Engineer: How does a nanobody grip a surface that mixes arginines, lysines and histidines with a few exposed hydrophobic side chains? That is the problem posed by this bacterial DUF5329 domain-containing protein.

The target sequence is MAPLFRAAFLWVLLTSPFPVAARHLAPVEEIEHLLVYIEQSGCAFIRNGREHSAAEARAHIEKKYSHVRDRVETAEEWIEYAAARSSLSGRPYRVLCNSAEMSSADWLRAELEKFRSE

The starting nanobody is QVQLQESGGGLVQPGGSLRLSCAASGRTDGPADIGWFRQAPGKGREFVASIEAIDGRKDYTDSVKGRFTISRDNAKNTMYLQMNNLKPEDTATYYCARHDYRDGLPASRRDFHWGQGTQVTVSS

This is the structural model for those sequences.
Amino acid sequence: MAPLFRAAFLWVLLTSPFPVAARHLAPVEEIEHLLVYIEQSGCAFIRNGREHSAAEARAHIEKKYSHVRDRVETAEEWIEYAAARSSLSGRPYRVLCNSAEMSSADWLRAELEKFRSE
Amino acid sequence: QVQLQESGGGLVQPGGSLRLSCAASGRTDGPADIGWFRQAPGKGREFVASIEAIDGRKDYTDSVKGRFTISRDNAKNTMYLQMNNLKPEDTATYYCARHDYRDGLPASRRDFHWGQGTQVTVSS
Repeated sequence: MAPLFRAAFLWVLLTSPFPVAARHLAPVEEIEHLLVYIEQSGCAFIRNGREHSAAEARAHIEKKYSHVRDRVETAEEWIEYAAARSSLSGRPYRVLCNSAEMSSADWLRAELEKFRSE
Repeated sequence: QVQLQESGGGLVQPGGSLRLSCAASGRTDGPADIGWFRQAPGKGREFVASIEAIDGRKDYTDSVKGRFTISRDNAKNTMYLQMNNLKPEDTATYYCARHDYRDGLPASRRDFHWGQGTQVTVSS
């Protein structure tokens, strides 16, 4: 009579507590990447029916962000609050690249996804 | 927190002019987008005009462009809406609105600070 070997599978519970401090470091890098992406795009930026250069768009978004920094925890929140639309009218900011026009928010979300997949 | 009070409404003939004022009191120090909305009886509240805090850029709904001018006096914490060449379709209750950037992203217009409204009636 052979004794049955019970392999005790020690289930190592991989718990990775997500430290809050790591979130702040990742959003800063992502936001900086998106600011560079805007400035180097060569695109025109449309806000409240008026066209702006890429440098003007970056400066406007940075200034808006400087007033709400302590309320923004993610790059998605940064896009939504600082780069997506006029707060009162709700008029979306637009980007025009090589005659293609789209919302600035969608354009930035696509780049954020690409940056994260690197 | 912040209180907004409109004034300057009234009855005016077509082609006439009015100047609305919105005085802000309480917490008025800080960057805020400011603007005007209007609501006609039985209709939703619609955007009229705004000033963006960051660069002073003004925006207007199409039906008032060239007739209405938004402005502000930061020393008095007051914004204005100069309404020229008024039409019967401009008849509405006019509300001032304020959104302080420190309050974060507004989820809806309910997150704005609103005045109580001032009536504008354009009629012969």

Analyst: The site spans helices, loops and a bit of strand. All structures and effects here come from computer prediction, and none is measured. Numbering is sequential along each chain, with no antibody scheme.

Engineer: Take D55T in CDR2, where Asp55 forms a salt bridge with the target's Arg47.

Analyst: It ranks worse than the start. Thr55 rests against target His60, and the nanobody's Glu52 also loses its bridge to Arg47, probably leaving that positive charge poorly compensated.

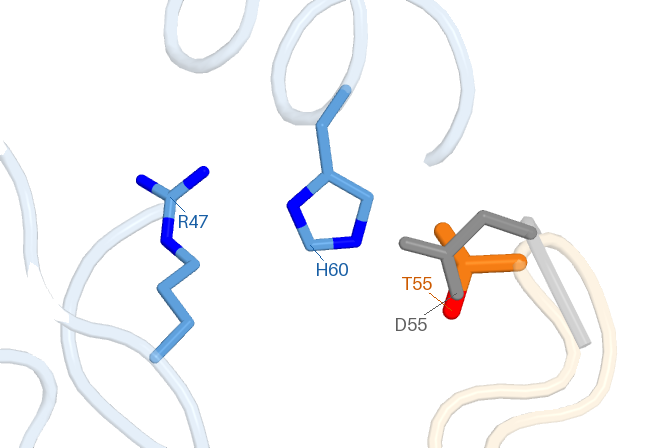
D55T with the old side chain in gray, the new in orange, and target Arg47 and His60 in blue. Each close-up shows one of several predicted models, with close polar atoms joined by dashes; some don't hold up in repeat predictions, and the text doesn't count them.

Engineer: What about D55K with D33N? In CDR1, Asp33 hydrogen-bonds to target Ser87 and touches Leu88.

Analyst: The mutant ranks far worse, with no reliable binding arrangement. A lysine near Arg47 could be repelled, but either substitution may be responsible.

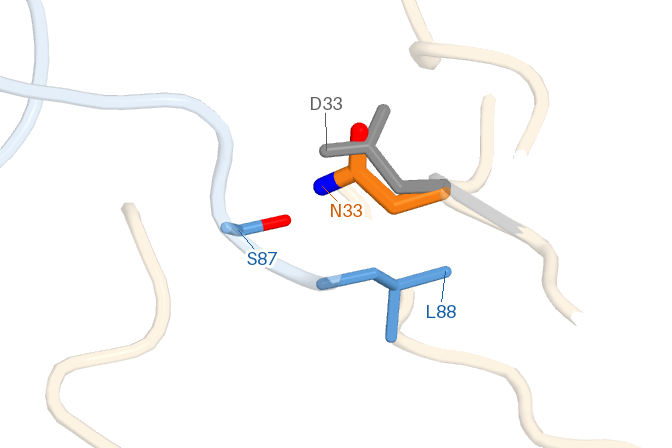
D33N laid onto the earlier pose, with target Ser87 and Leu88.

Engineer: In CDR3, Y101S and G104Y? Tyr101 lies against target Lys64 and His67, while Gly104 grazes Arg71.

Analyst: Computed binding goes down. Tyr104 meets Arg71, and Ser101 makes a backbone hydrogen bond to it as the nanobody's Arg102 loses its own. Serine keeps His67 but misses Lys64, so it may be too small.

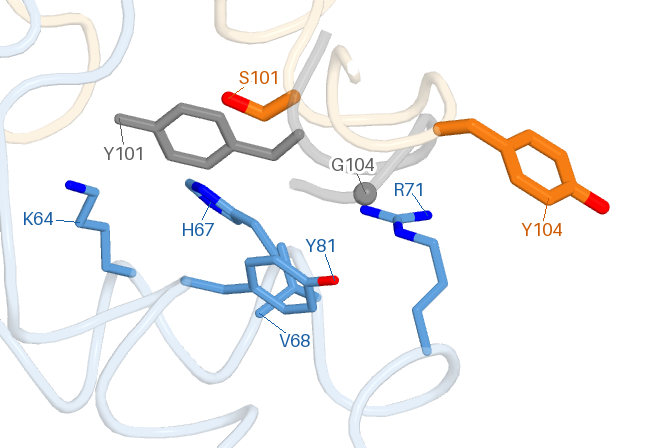
Y101S and G104Y with target Lys64, His67 and Arg71.

Engineer: And Y101L with R57S and K58T? In CDR2, Arg57 presses against the target's Arg50, and Lys58 has no stable partner.

Analyst: This is expected to help, and it becomes the running best. Leu101 touches target His67 and makes a backbone hydrogen bond to Tyr81, while Ser57 and Thr58 only brush the surface. Separating the arginines plausibly relieves repulsion, though no substitution is isolated.

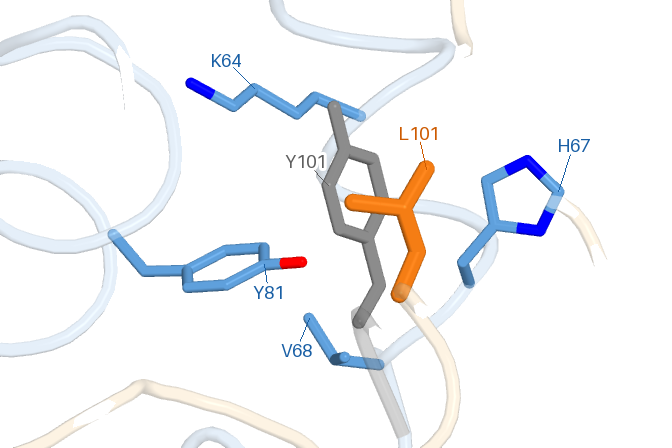
Y101L with target Lys64, His67 and Tyr81.

Engineer: From there, D33L and R102D? Asp33 sits by target Ser87 and Leu88, and the Arg102 backbone bonds to Arg71.

Analyst: They are expected to hurt badly, and no dependable pose emerges. Both mutants replacing Asp33 share that fate, hinting that it matters, although each carries another change.

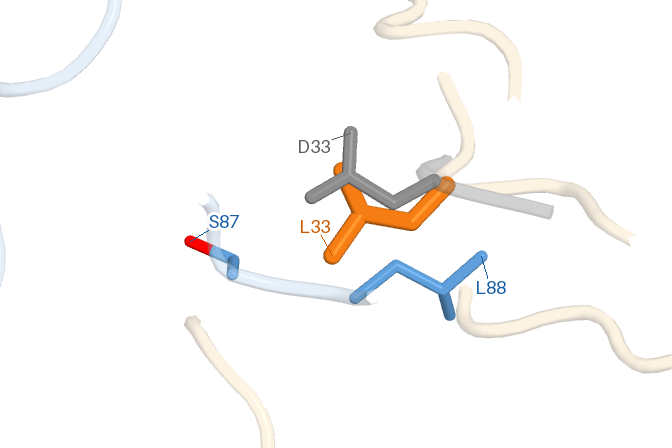
D33L with target Ser87 and Leu88.

Engineer: How about R102H, G104W and F112M in CDR3? Besides Arg102's backbone bond, Gly104 skims target Val68, Arg71 and Tyr81, and Phe112 contacts Leu88.

Analyst: Computed binding holds about level, so the running best stays. His102 adds contact with target His67, Trp104 covers Arg71, Val72 and Tyr81, and Met112 keeps Leu88. The extra contact brings no evident gain.

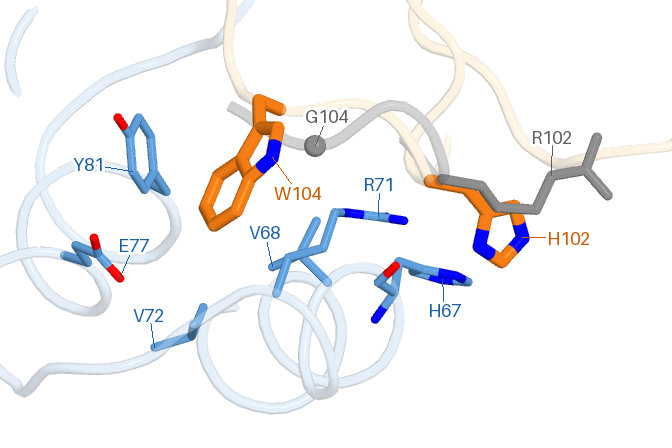
G104W and R102H with target His67, Arg71, Val72 and Tyr81.

Engineer: S50A and T58S in CDR2? Ser50 leans on target Leu88, and Thr58 just reaches Asn48.

Analyst: That pair is expected to reduce affinity. Ala50 hardly meets Leu88 and Ser58 has no lasting contact, so trimming these side chains probably loosens the fit.

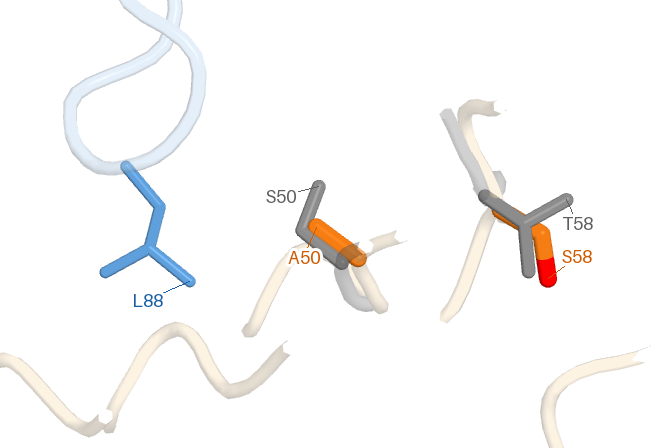
S50A and T58S with target Leu88.

Engineer: E52R with P106S? Glu52 hydrogen-bonds to target Asn48, His60 and Ser86, and CDR3's Pro106 rests on Tyr81.

Analyst: This ranks far worse and yields no trustworthy pose. Arginine may be too long and too positive so near target Arg47, while losing proline could slacken CDR3.

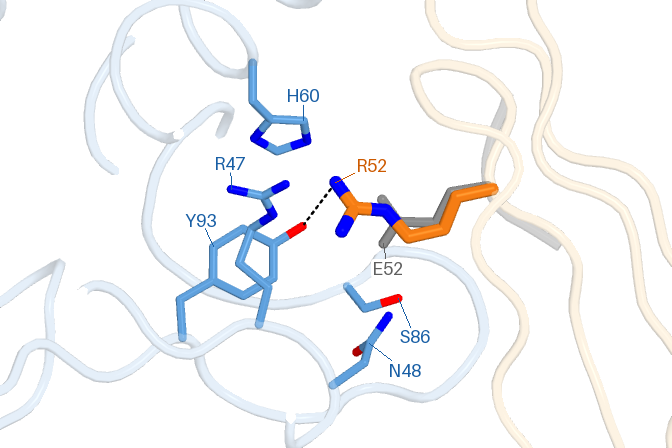
E52R with target Arg47, Asn48, His60 and Ser86.

Engineer: And E52D alone, at that same hydrogen-bonding position?

Analyst: Computed binding goes up, making this the running best. Asp52 nestles against target His60 and keeps only that hydrogen bond. The shorter acid may simply fit better, despite having fewer partners.

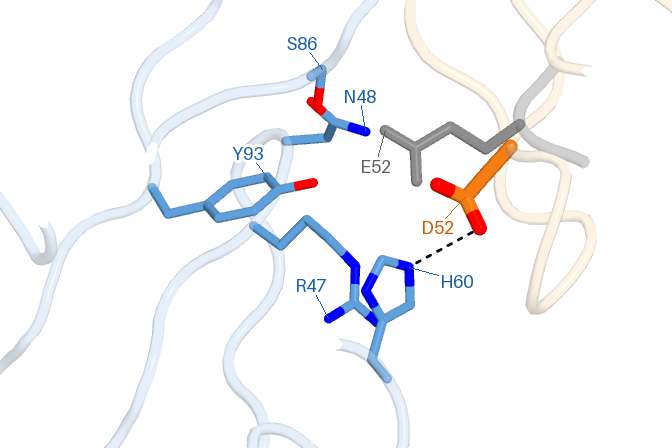
E52D with target Asn48, His60 and Ser86.

Engineer: Next, P31H, I54Q and D59Y. CDR1's Pro31 touches target His67. In CDR2, Ile54 lies on His60 and Lys63, while Asp59 touches Asn48 and pairs with Arg91.

Analyst: Together they are expected to reduce affinity sharply. All the new residues reach the target, but Tyr59 cannot form the salt bridge, and the nanobody's Asp33, Asp52 and Tyr60 lose hydrogen bonds. Those polar losses may explain the drop.

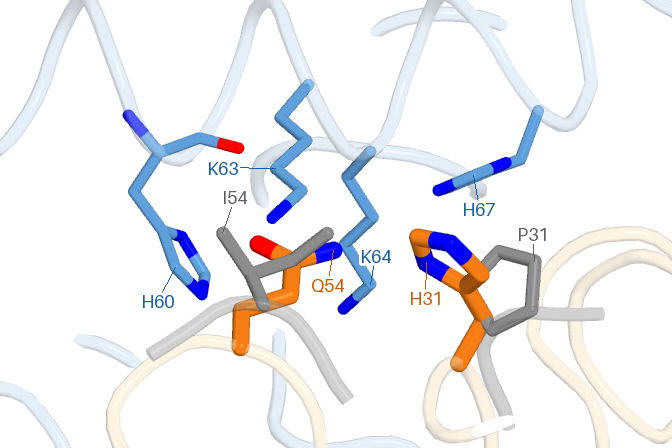
I54Q and P31H with target His60, Lys63, Lys64 and His67.

Engineer: D55K, T58Y and G104I? Asp55 pairs with target Arg47, the Thr58 backbone now bonds to Arg50, and Gly104 grazes Val68 and Arg71.

Analyst: Computed binding goes down steeply. Lys55 only brushes target Glu56, Tyr58 finds no steady partner, and Ile104 scarcely meets Arg71. As with D55T, losing the Arg47 bridge is a likely contributor.

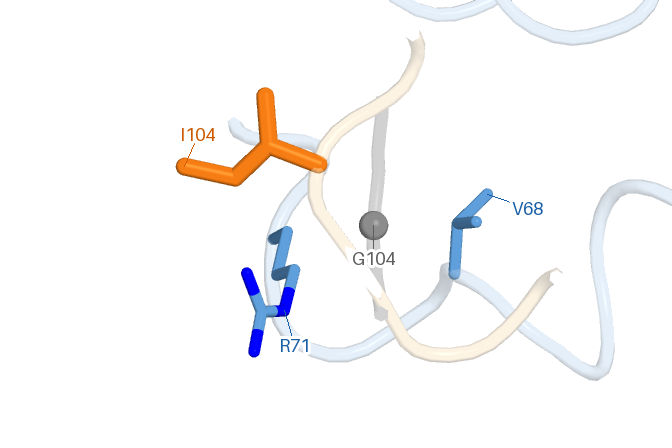
G104I with target Val68 and Arg71.

Engineer: D103S and A107G in CDR3? The Asp103 backbone bonds to target Arg71, and Ala107 has no consistent contact.

Analyst: They are expected to enhance affinity and are carried forward. Ser103 only skims Arg71, but Gly107 forms a backbone-to-backbone hydrogen bond with target Ser87, while Asp33 trades its bond there for simple contact. Dropping the methyl group may let the loop settle closer.

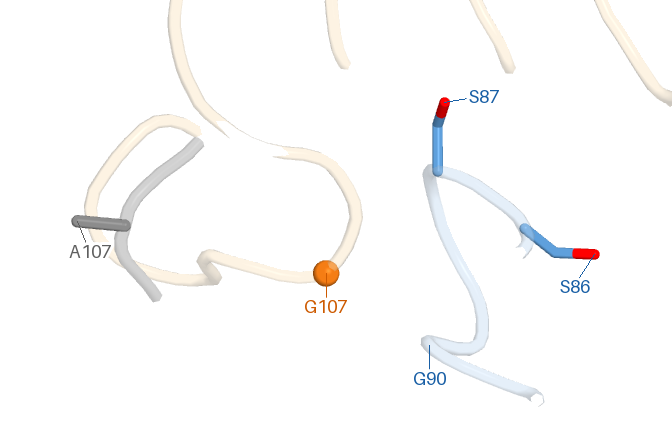
A107G, with the old binder laid onto the new pose, beside target Ser86, Ser87 and Gly90.

Engineer: What of S103N, given that light contact with target Arg71?

Analyst: It ranks about the same and is not kept. Asn103 also just grazes Arg71, suggesting that this side chain contributes little.

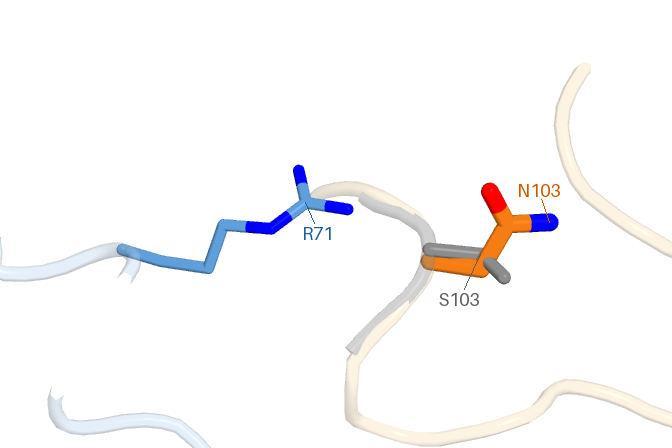
S103N with target Arg71.

Engineer: I54E? Ile54 now lies across target His60, Lys63 and Lys64.

Analyst: That is expected to hurt greatly. Glu54 hydrogen-bonds to target His67 but forms no salt bridge with the lysines, and the nanobody's Asp55, Leu101 and Leu105 lose contacts. This patch seems to prefer a nonpolar partner for the histidine ring and the lysines' hydrocarbon stems.

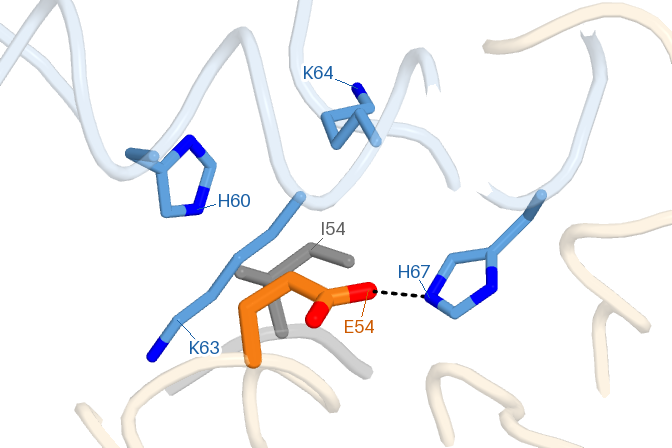
I54E with target His60, Lys63, Lys64 and His67.

Engineer: S103D and L105R? Ser103 is close to target Arg71, and Leu105 sits against Glu80 and Tyr81.

Analyst: Computed binding is essentially unchanged, so the running best stands. Arg105 bridges to Glu80 and still covers Tyr81, while Asp103 hardly engages. Restoring this aspartate at no apparent cost hints that Gly107 supplied the earlier gain.

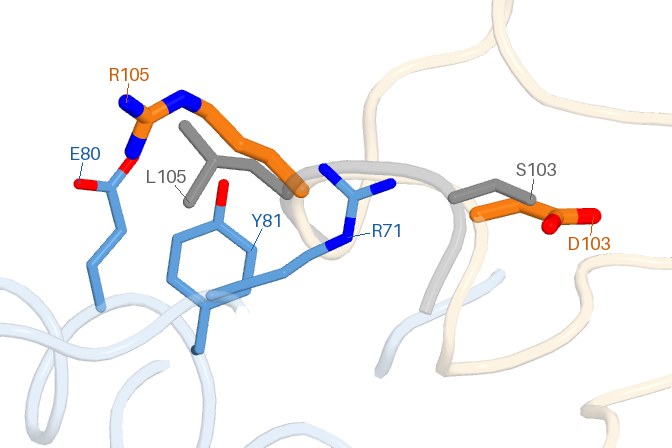
L105R and S103D with target Arg71, Glu80 and Tyr81.

Engineer: Consider S103V and L105T at those same positions, plus G35A. CDR1's Gly35 lightly touches target Leu88.

Analyst: The mutant ranks far worse. Val103 remains peripheral, and Thr105 keeps Tyr81 but not Glu80. Ala35 meets Leu88 while the nanobody's Phe37 and Ser50 lose it. Crowding around Leu88 or the shorter reach at 105 could be responsible.

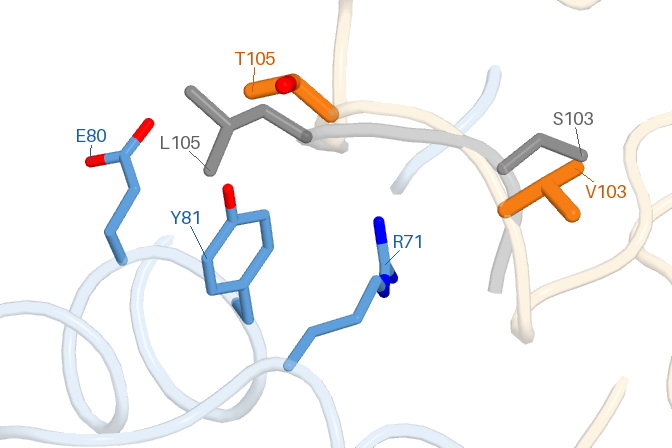
L105T and S103V with target Arg71, Glu80 and Tyr81.

Engineer: H99I and P106F in CDR3? His99 skims target Ser87 and Leu88, and Pro106 rests on Tyr81, Arg85 and Ser87.

Analyst: Computed binding goes down. Ile99 presses on Ser87 and Leu88, and Phe106 extends to target Lys64 and Val68, but the nanobody's Ser50, Leu101 and Leu105 lose contacts. The added bulk may displace its neighbors.

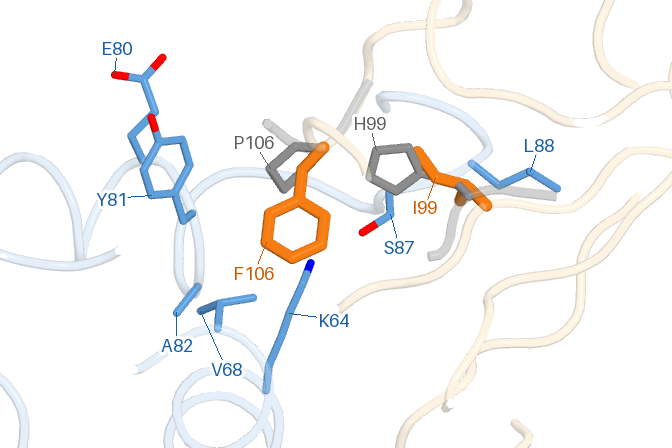
P106F and H99I with target Lys64, Val68, Tyr81, Ser87 and Leu88.

Engineer: Which design is best overall?

Analyst: The one carrying E52D, R57S, K58T, Y101L, D103S and A107G. It ranks far better than the start, with a confidently predicted interface.

Its sequence is QVQLQESGGGLVQPGGSLRLSCAASGRTDGPADIGWFRQAPGKGREFVASIDAIDGSTDYTDSVKGRFTISRDNAKNTMYLQMNNLKPEDTATYYCARHDLRSGLPGSRRDFHWGQGTQVTVSS

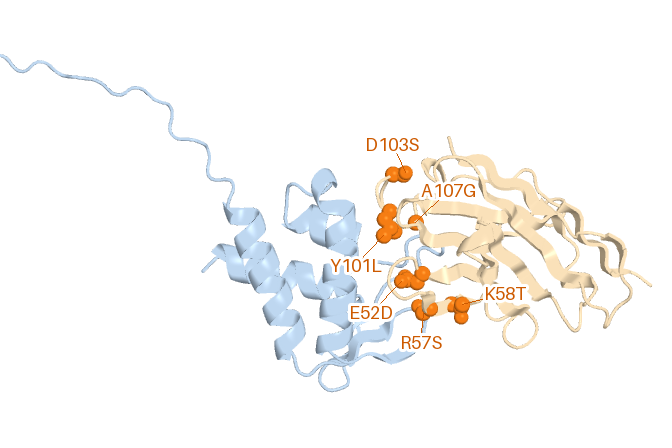
The final complex, with the target pale blue, the nanobody pale orange and side chains that differ from the start as orange spheres.

Engineer: So what does this target want from a binder?

Analyst: The predictions favor acids in CDR2, with Asp52 at target His60, Asp55 at Arg47 and Asp59 at Arg91, beside a nonpolar Ile54 over His60, Lys63 and Lys64. They favor a snug seat for target Leu88, made by the nanobody's Asp33, Ser50, Phe112 and framework Phe37. In CDR3, they favor Leu101 against target Lys64 and His67, leucine or arginine at 105 reaching Glu80 and Tyr81, Pro106 on Tyr81, and Gly107 bonding to the Ser87 backbone. Position 103 tolerates several small polar residues.

Allowing that many substitutions come in groups, the predictions argue against positive charge at 52, 55 or 57, an acid at 54, replacing Asp33, and extra bulk that disturbs the fit around the target's Leu88.